The target is a GCN5-related N-acetyltransferase from Enterobacterales, possibly a single domain of it.

Target sequence: MTALTLADHLWQRDDFIISTERQRLDVDWIHYQLAERSYWAKGQPRAKTERAIAGSLPFGLYQQNQQIGFARLITDYTRFGWLCDVIIDENWRGHGLGSWLATCVRAHPELLTVHRWMLSTNDAHQLYQRLGWRVVQDPHKLMEFPLS

Starting nanobody, numbered sequentially along the chain: QVQLQESGGGLVQAGGSLRLSCAASGHTSSIQGVGWFRQAPGKEREFVGAINLRDGITSYADSVKDRFTISRDNAKNTVYLEMNNLKPEDTAVYYCAALVIRILGPGDYDPKYYWGQGTQVTVSS

This is the structural model for those sequences.
């Protein structure tokens, strides 16, 4: 079943699609959103955006072939998934698209064995809580290496 | 432990429709997802679409977008592939596969895949 782990997946709702196909990604749009419009990646160089996409499983959200959303998952497809860089175009917020994107990431058939899902957010707690995410209940089980 | 049987293949003219069935037996409550795959002569097996049985969410290869639909009937332990607007390039043996996840311990999950025998779909021009 090796072909399943290499296949791209597409989800549809009305005239919207979500796709893992890397060639469909509008990297110019993704980079603009991260470097110019995000609080967590402001000012990052284009090369960092490209390397981050290459090192993760990307999900593009499109309306009629225009990219209007993005997410990426850092994962080994077996145990762990870190959901990050979740973005919906500002003109499309409030339409349930962010919830749908996060739901499709969790529903990806090649990620069914992943049992530890994590993310970090400053301002979207209610969105993720409605989808079943929760604040970590045992933070003492997590260690970090402080970089100064 | 899980057996799958595809049915519903056959000969159809281009533009026509077929519905394939993937009937599961054995330990069917353990199935987490079902995928459809196809293999044309001389080509590698390729992904067609899948359904996540936890929530019913379906996903597809781009090549079958808007033409194929996956659905399920839980009472019959059956997943369907409805194929519309068929093209000669859809000609292949179609297989279904079930993903079963064994829990070996906390954080230790073992995926097992079970395959059907395949059903031939031939689309004439």
């Amino acid at each position: 079943m090796t072909a399943l782990t290499l296949a791209d997946h597409l989800w549809q709702r009305d005239d919207f699609i979500i796709s893992t196909e890397r060639q469909r990604l509008d990297v110019d749009w993704i980079h603009y959103q991260l470097a110019e419009r995000s609080y967590w990646a402001k000012g990052q160089p284009r090369a960092k955006t490209e390397r981050a996409i290459a090192g993760s499983l990307p999900f593009g959200l499109y309306q009629q072939n225009q990219q209007i959303g993005f997410a990426r998952l850092i994962t080994d497809y077996t145990r762990f998934g870190w959901l990050c860089d979740v973005i919906i175009d500002e003109n499309w917020r409030g339409h349930g698209l962010g919830s749908w994107l996060a739901t499709c990431v969790r529903a990806h058939p090649e990620l069914l064995t992943v049992h530890r899902w994590m993310l970090s957010t400053n301002d979207a707690h209610q969105l993720y809580q409605r989808l079943g995410w929760r604040v970590v209940q045992d933070p003492h089980k997590l260690m970090e290496f402080p970089l100064s | 432990q899980v057996q799958l049987q595809e049915s519903g293949g056959g000969l159809v003219q281009a533009g026509g429709s077929l519905r394939l069935s993937c009937a599961a037996s054995g330990h069917t409550s353990s199935i987490q997802g079902v995928g459809w795959f196809r293999q044309a002569p001389g080509k590698e097996r390729e992904f067609v679409g899948a359904i996540n049985l936890r929530d019913g969410i379906t996903s597809y290869a781009d090549s079958v977008k808007d033409r194929f639909t996956i659905s399920r009937d839980n009472a019959k332990n059956t997943v369907y592939l409805e194929m519309n607007n068929l093209k000669p390039e859809d000609t292949a043996v179609y297989y279904c596969a079930a993903l079963v996840i064994r829990i070996l311990g906390p954080g230790d999950y073992d995926p097992k895949y079970y395959w059907g025998q395949g059903t031939q779909v031939t689309v004439s021009s």

Every structure and binding outcome here is computed rather than measured.

The first step combines N52T, I57L and Y109H, and their predicted effect is to reduce binding sharply. In the starting design, CDR2's N52 hydrogen-bonds to the backbone of the target's helical A107, I57 rests against that alanine, and CDR3's Y109 lies against target H115. The variant has no reliable pose, so its new contacts are unknown. The starting design remains the incumbent, the best so far.

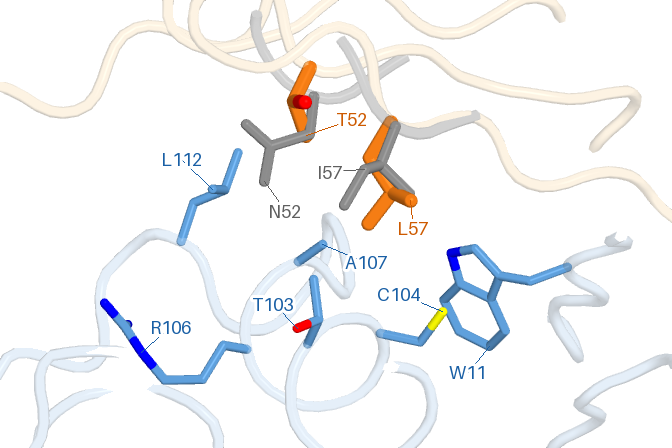
I57L and N52T overlaid on the earlier pose near target W11, R106 and A107, with old side chains gray, new ones orange and target residues blue. The close-ups each come from a single predicted structure, whose polar contacts are dashed; the discussion ignores those that don't recur across predictions.

R54K, I57V and G107D together are modelled as strongly unfavorable. The binder's R54 touches target L112 and hydrogen-bonds to its backbone, while binder G107 makes a backbone hydrogen bond to target R79. Lysine keeps arginine's charge but loses its flat guanidinium group, and valine shortens the side chain facing target A107. Without a dependable pose, the mutations' contributions cannot be separated.

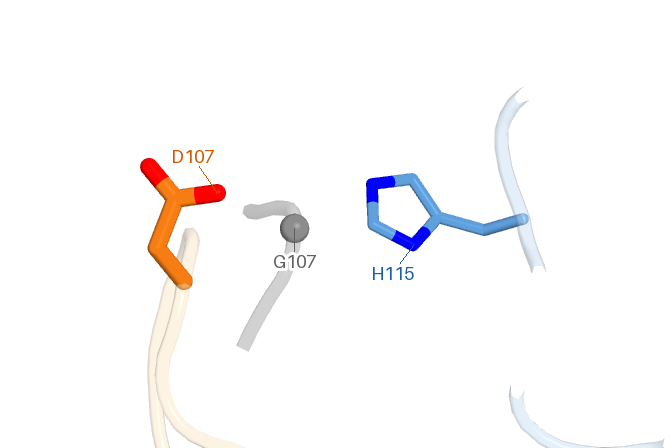
G107D overlaid on the earlier pose, with target H115.

With S59P in place, predicted binding is far weaker than for the incumbent. The binder's S59 sits against target H9 and W11, and its neighbor Y60 pairs backbone to backbone with L10 in the same target strand. Proline removes a backbone NH and restricts the chain's shape, which plausibly disrupts this pairing. No convincing complex forms.

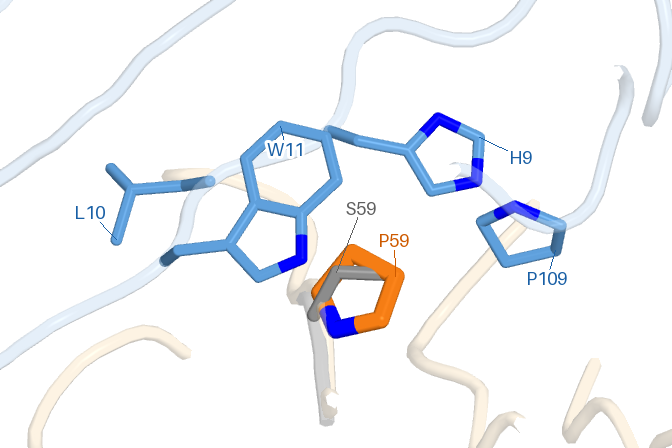
S59P overlaid on the earlier pose, with target H9, L10, W11 and P109.

I'd call G33P a heavy loser for predicted binding. G33, in CDR1, only grazes target L112, so the loss of a trustworthy pose is hard to explain by contacts. Glycine allows backbone shapes and close approaches that proline cannot, and the nanobody may need that freedom here.

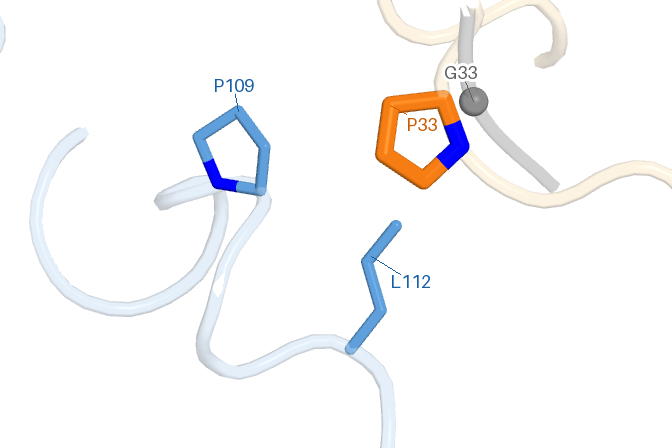
G33P overlaid on the earlier pose, with target P109 and L112.

On this prediction, R54V, L99S and Y109H would make binding much weaker. The binder's R54 and L99 both lean on target L112. Valine cannot offer arginine's side-chain hydrogen bonds, and serine replaces a hydrophobic contact with a small polar group. Stripping the cover from L112 is a possible cause, but the pose is uncertain, and the binder's contact with target H115 may be disturbed too.

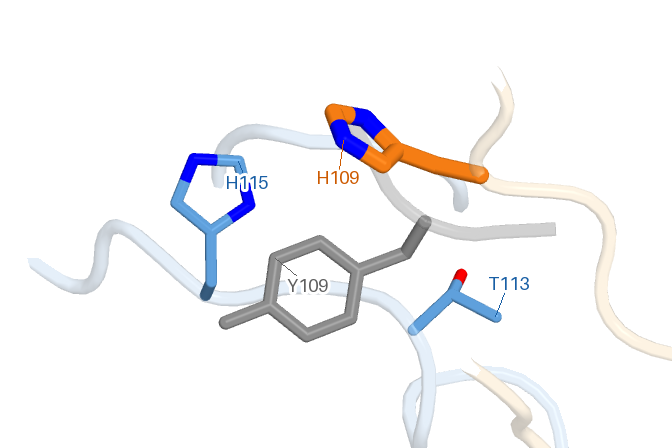
Y109H overlaid on the earlier pose, with target T113 and H115.

What I57L, L99Y and G107T do to computed binding is reduce it greatly. Leucine moves the branch point of the side chain facing target A107, tyrosine puts a bulky ring beside target L112, and threonine stiffens the loop that reaches target R79. Crowding or a reshaped loop could be responsible, though no credible pose shows which.

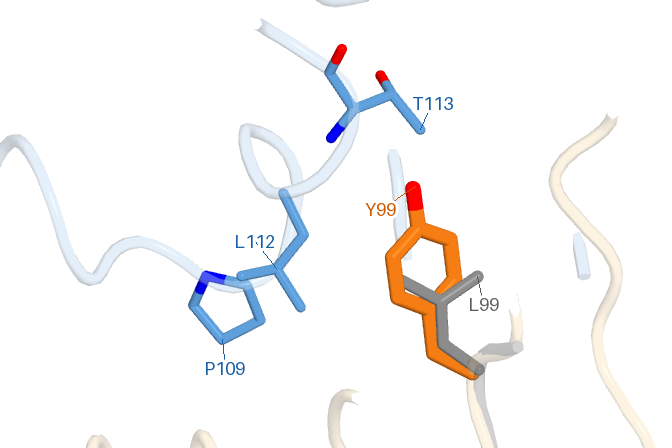
L99Y overlaid on the earlier pose, with target P109, L112 and T113.

D55G comes out as highly unfavorable in the model, which no longer places the binder reliably. The binder's D55 merely brushes target A107, so its contacts do not account for this. The aspartate may help hold the CDR2 turn that presents N52 and R54, which glycine would loosen.

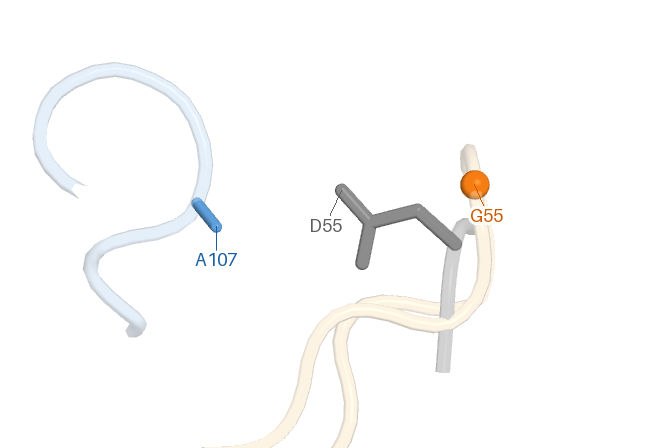
D55G, with target A107.

With G107D alone, predicted binding is stronger than for the incumbent. The new aspartate keeps glycine's backbone hydrogen bond to target R79, settles against R79 and target H115, and hydrogen-bonds to the histidine. The neighboring binder D108 loses its salt bridge with R79, but an added acidic side chain seems to suit this basic patch.

This variant becomes the incumbent. It also suggests that the second step's loss came from R54K, I57V or the combination, rather than from G107D in itself.

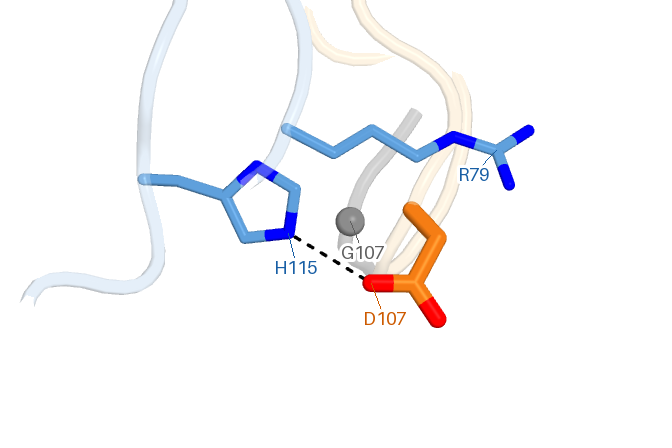
G107D, with target R79 and H115.

I'd call N52S a major loser for modelled binding. Serine is polar but shorter than asparagine, and may not reach the backbone of target A107, where the binder's N52 makes its hydrogen bond. That remains an inference, since the variant finds no well-defined pose. It is the first change at this position tested by itself.

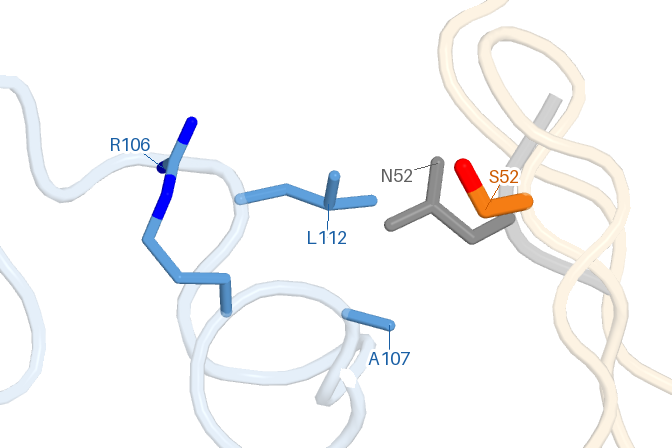
N52S overlaid on the earlier pose, with target R106, A107 and L112.

On this prediction, N52Y, T58V and I101Y would weaken binding drastically. The binder's T58 only skims target L10 and W11, whereas I101 nestles against target L112 and T113. Tyrosines at 52 and 101 add large rings close to the target and may not fit. The complex is too uncertain to assign the loss to any one mutation.

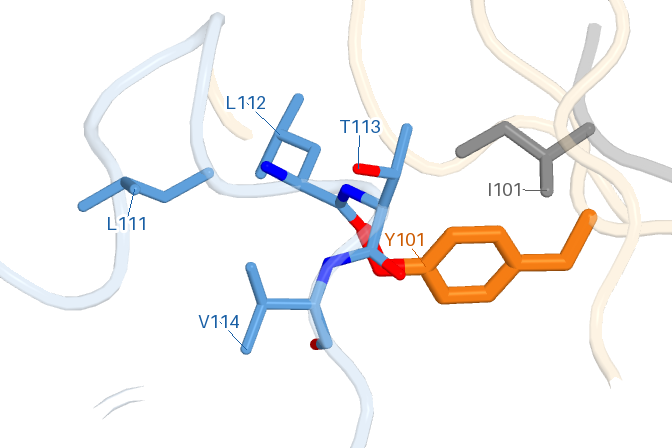
I101Y, with target L111, L112, T113 and V114.

What I57D does to predicted binding is cut it severely, leaving no dependable pose. The binder's I57 covers the methyl group of target A107. Aspartate would bring a charge to that nonpolar contact, probably paying to shed water with little in return. This fits a preference for a hydrophobic side chain, although the leucine and valine tried earlier, alongside other mutations, also fared badly.

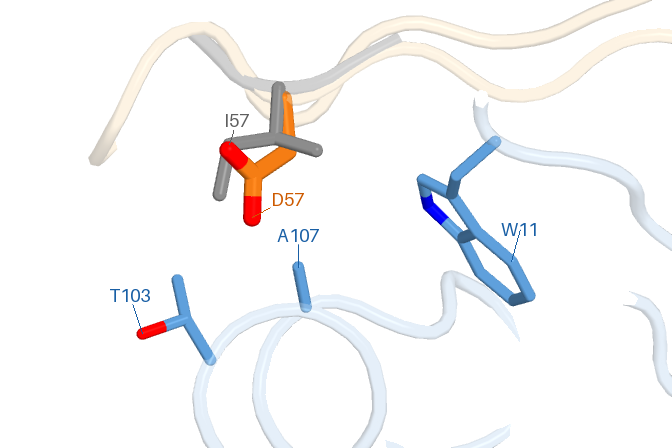
I57D overlaid on the earlier pose, with target W11, T103 and A107.

Y109A, P111E and Y113D are jointly unfavorable in the prediction. Alanine leaves only a glancing contact with target T113 and H115, where tyrosine lay against the histidine. The binder's E111 still meets target T113, and its D113 trades tyrosine's packing on target M1 for a hydrogen bond to that residue's backbone.

Elsewhere, binder D107 gains a backbone hydrogen bond to target H115, and D108 regains its salt bridge with target R79. These polar gains apparently fail to repay the lost aromatic packing, and the incumbent stands.

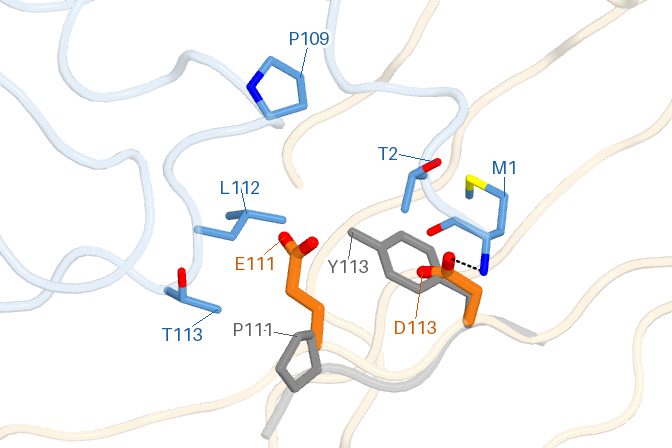
Y113D and P111E, with target M1, T2, P109, L112 and T113.

With L99V in place, computed binding is stronger than for the incumbent. Valine makes only light contact with target L112, less than leucine did. However, the binder's N52 now also packs against target A107, and its Y109 against target T113. A smaller hydrophobic side chain may let the surrounding loops seat more closely. L99V joins G107D in the incumbent.

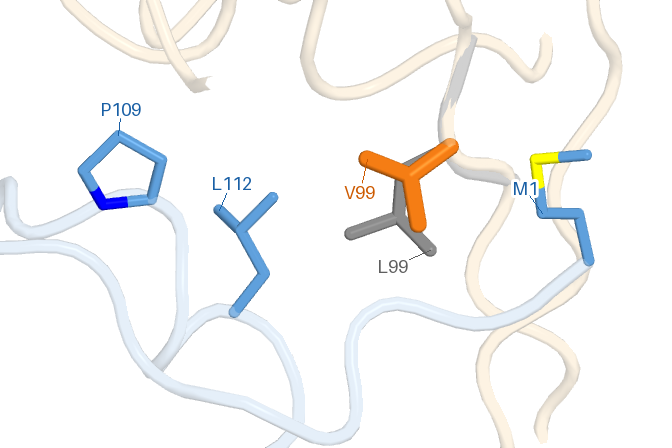
L99V, with target M1, P109 and L112.

I'd call T58A, I101V and L104V a winning set for predicted binding. All three shrink binder side chains with little direct change: A58 skims target L10 and W11, V101 keeps isoleucine's contacts with target L112 and T113, and position 104 still has no steady partner.

The binder's D107 shifts its backbone hydrogen bond from target R79 to H115 and packs against the histidine, while binder D62 and K65 lose packing on target L10 and Q12, respectively. A slight reseating may explain the gain, but no single mutation can take the credit. All three are carried forward.

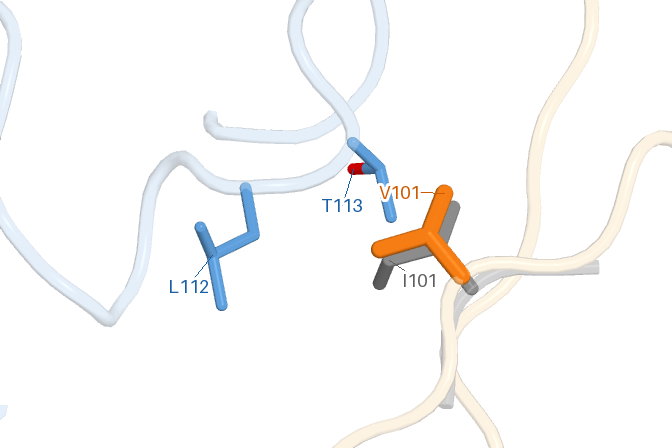
I101V, with target L112 and T113.

On this prediction, R54K, S59R and Y109L would make binding far weaker. In the incumbent, R54 holds target L112, S59 hydrogen-bonds to target H9 while touching W11, and Y109 spans target T113 and H115. Arginine may be too large for serine's place, and leucine lacks tyrosine's flat ring. With no reliable pose, the cause is unresolved.

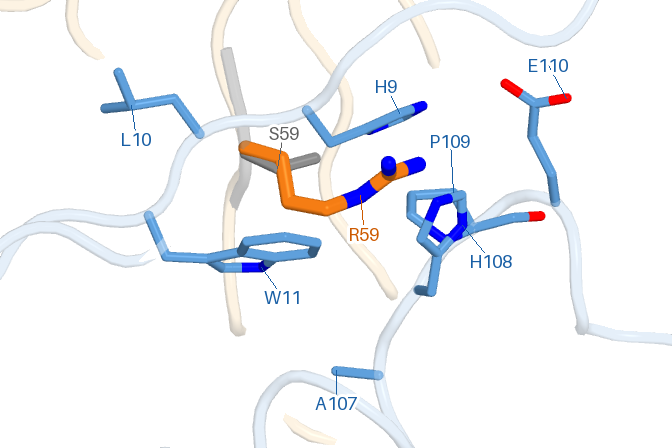
S59R overlaid on the earlier pose, with target residues including H9, L10, W11 and P109.

What N52V, A58Y and D107Y do to modelled binding is reduce it. The binder's V52 gives up the hydrogen bond to target A107 and instead touches target P109 and L112, while Y58 adds little contact. Binder Y107 keeps the backbone bond and packing with target H115 but loses the salt bridge that D107 makes with target R116 in the incumbent.

Binder R54 and V99 also let go of target L112, and R54 now lies near the like-charged target R106. These losses probably outweigh the packing that binder D62 and K65 recover, so the incumbent stays.

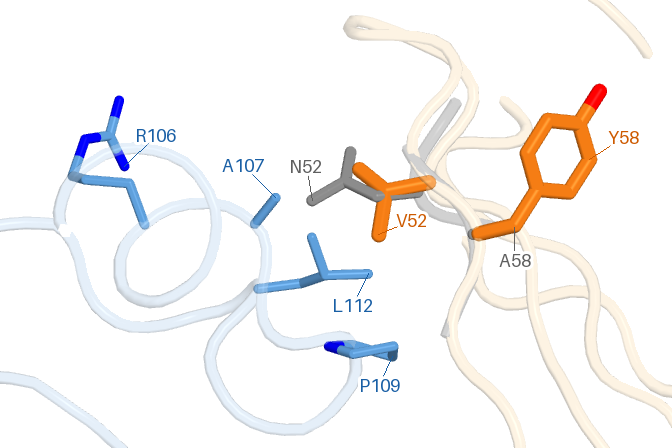
N52V and A58Y, with target R106, A107, P109 and L112.

The best design overall carries T58A, L99V, I101V, L104V and G107D. Its modelled interface is confident, and it is predicted to bind far better than the starting nanobody.

Final sequence: QVQLQESGGGLVQAGGSLRLSCAASGHTSSIQGVGWFRQAPGKEREFVGAINLRDGIASYADSVKDRFTISRDNAKNTVYLEMNNLKPEDTAVYYCAAVVVRIVGPDDYDPKYYWGQGTQVTVSS

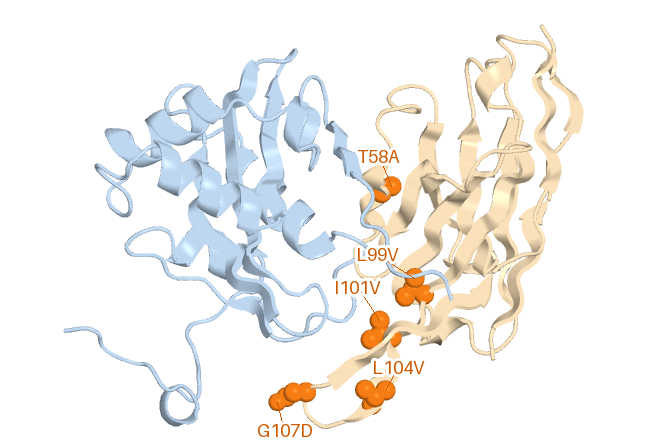
The whole final complex, with the target pale blue, the binder pale orange and side chains that differ from the start as orange spheres.

Against this target, the predictions favor keeping CDR2's contacts intact: N52 and R54 hydrogen-bonding to the backbone of target A107 and L112, hydrophobic I57 over A107, and a small polar S59 beside target H9 and W11. The framework contributes through F47 on target A7 and H9, Y60's backbone pairing with L10, D62's salt bridge with R24 and D66's hydrogen bond to Q12.

In CDR3, they favor compact hydrophobic side chains at 99 and 101 against target L112, and an aromatic Y109 across target T113 and H115. Aspartates at 107 and 108 suit the target's R116 and R79. They disfavor proline at binder position 33 or 59, serine at 52, glycine at 55 and an acidic side chain at 57. Large rings at 52, 99 or 101 also look risky, although these were tried only in combinations.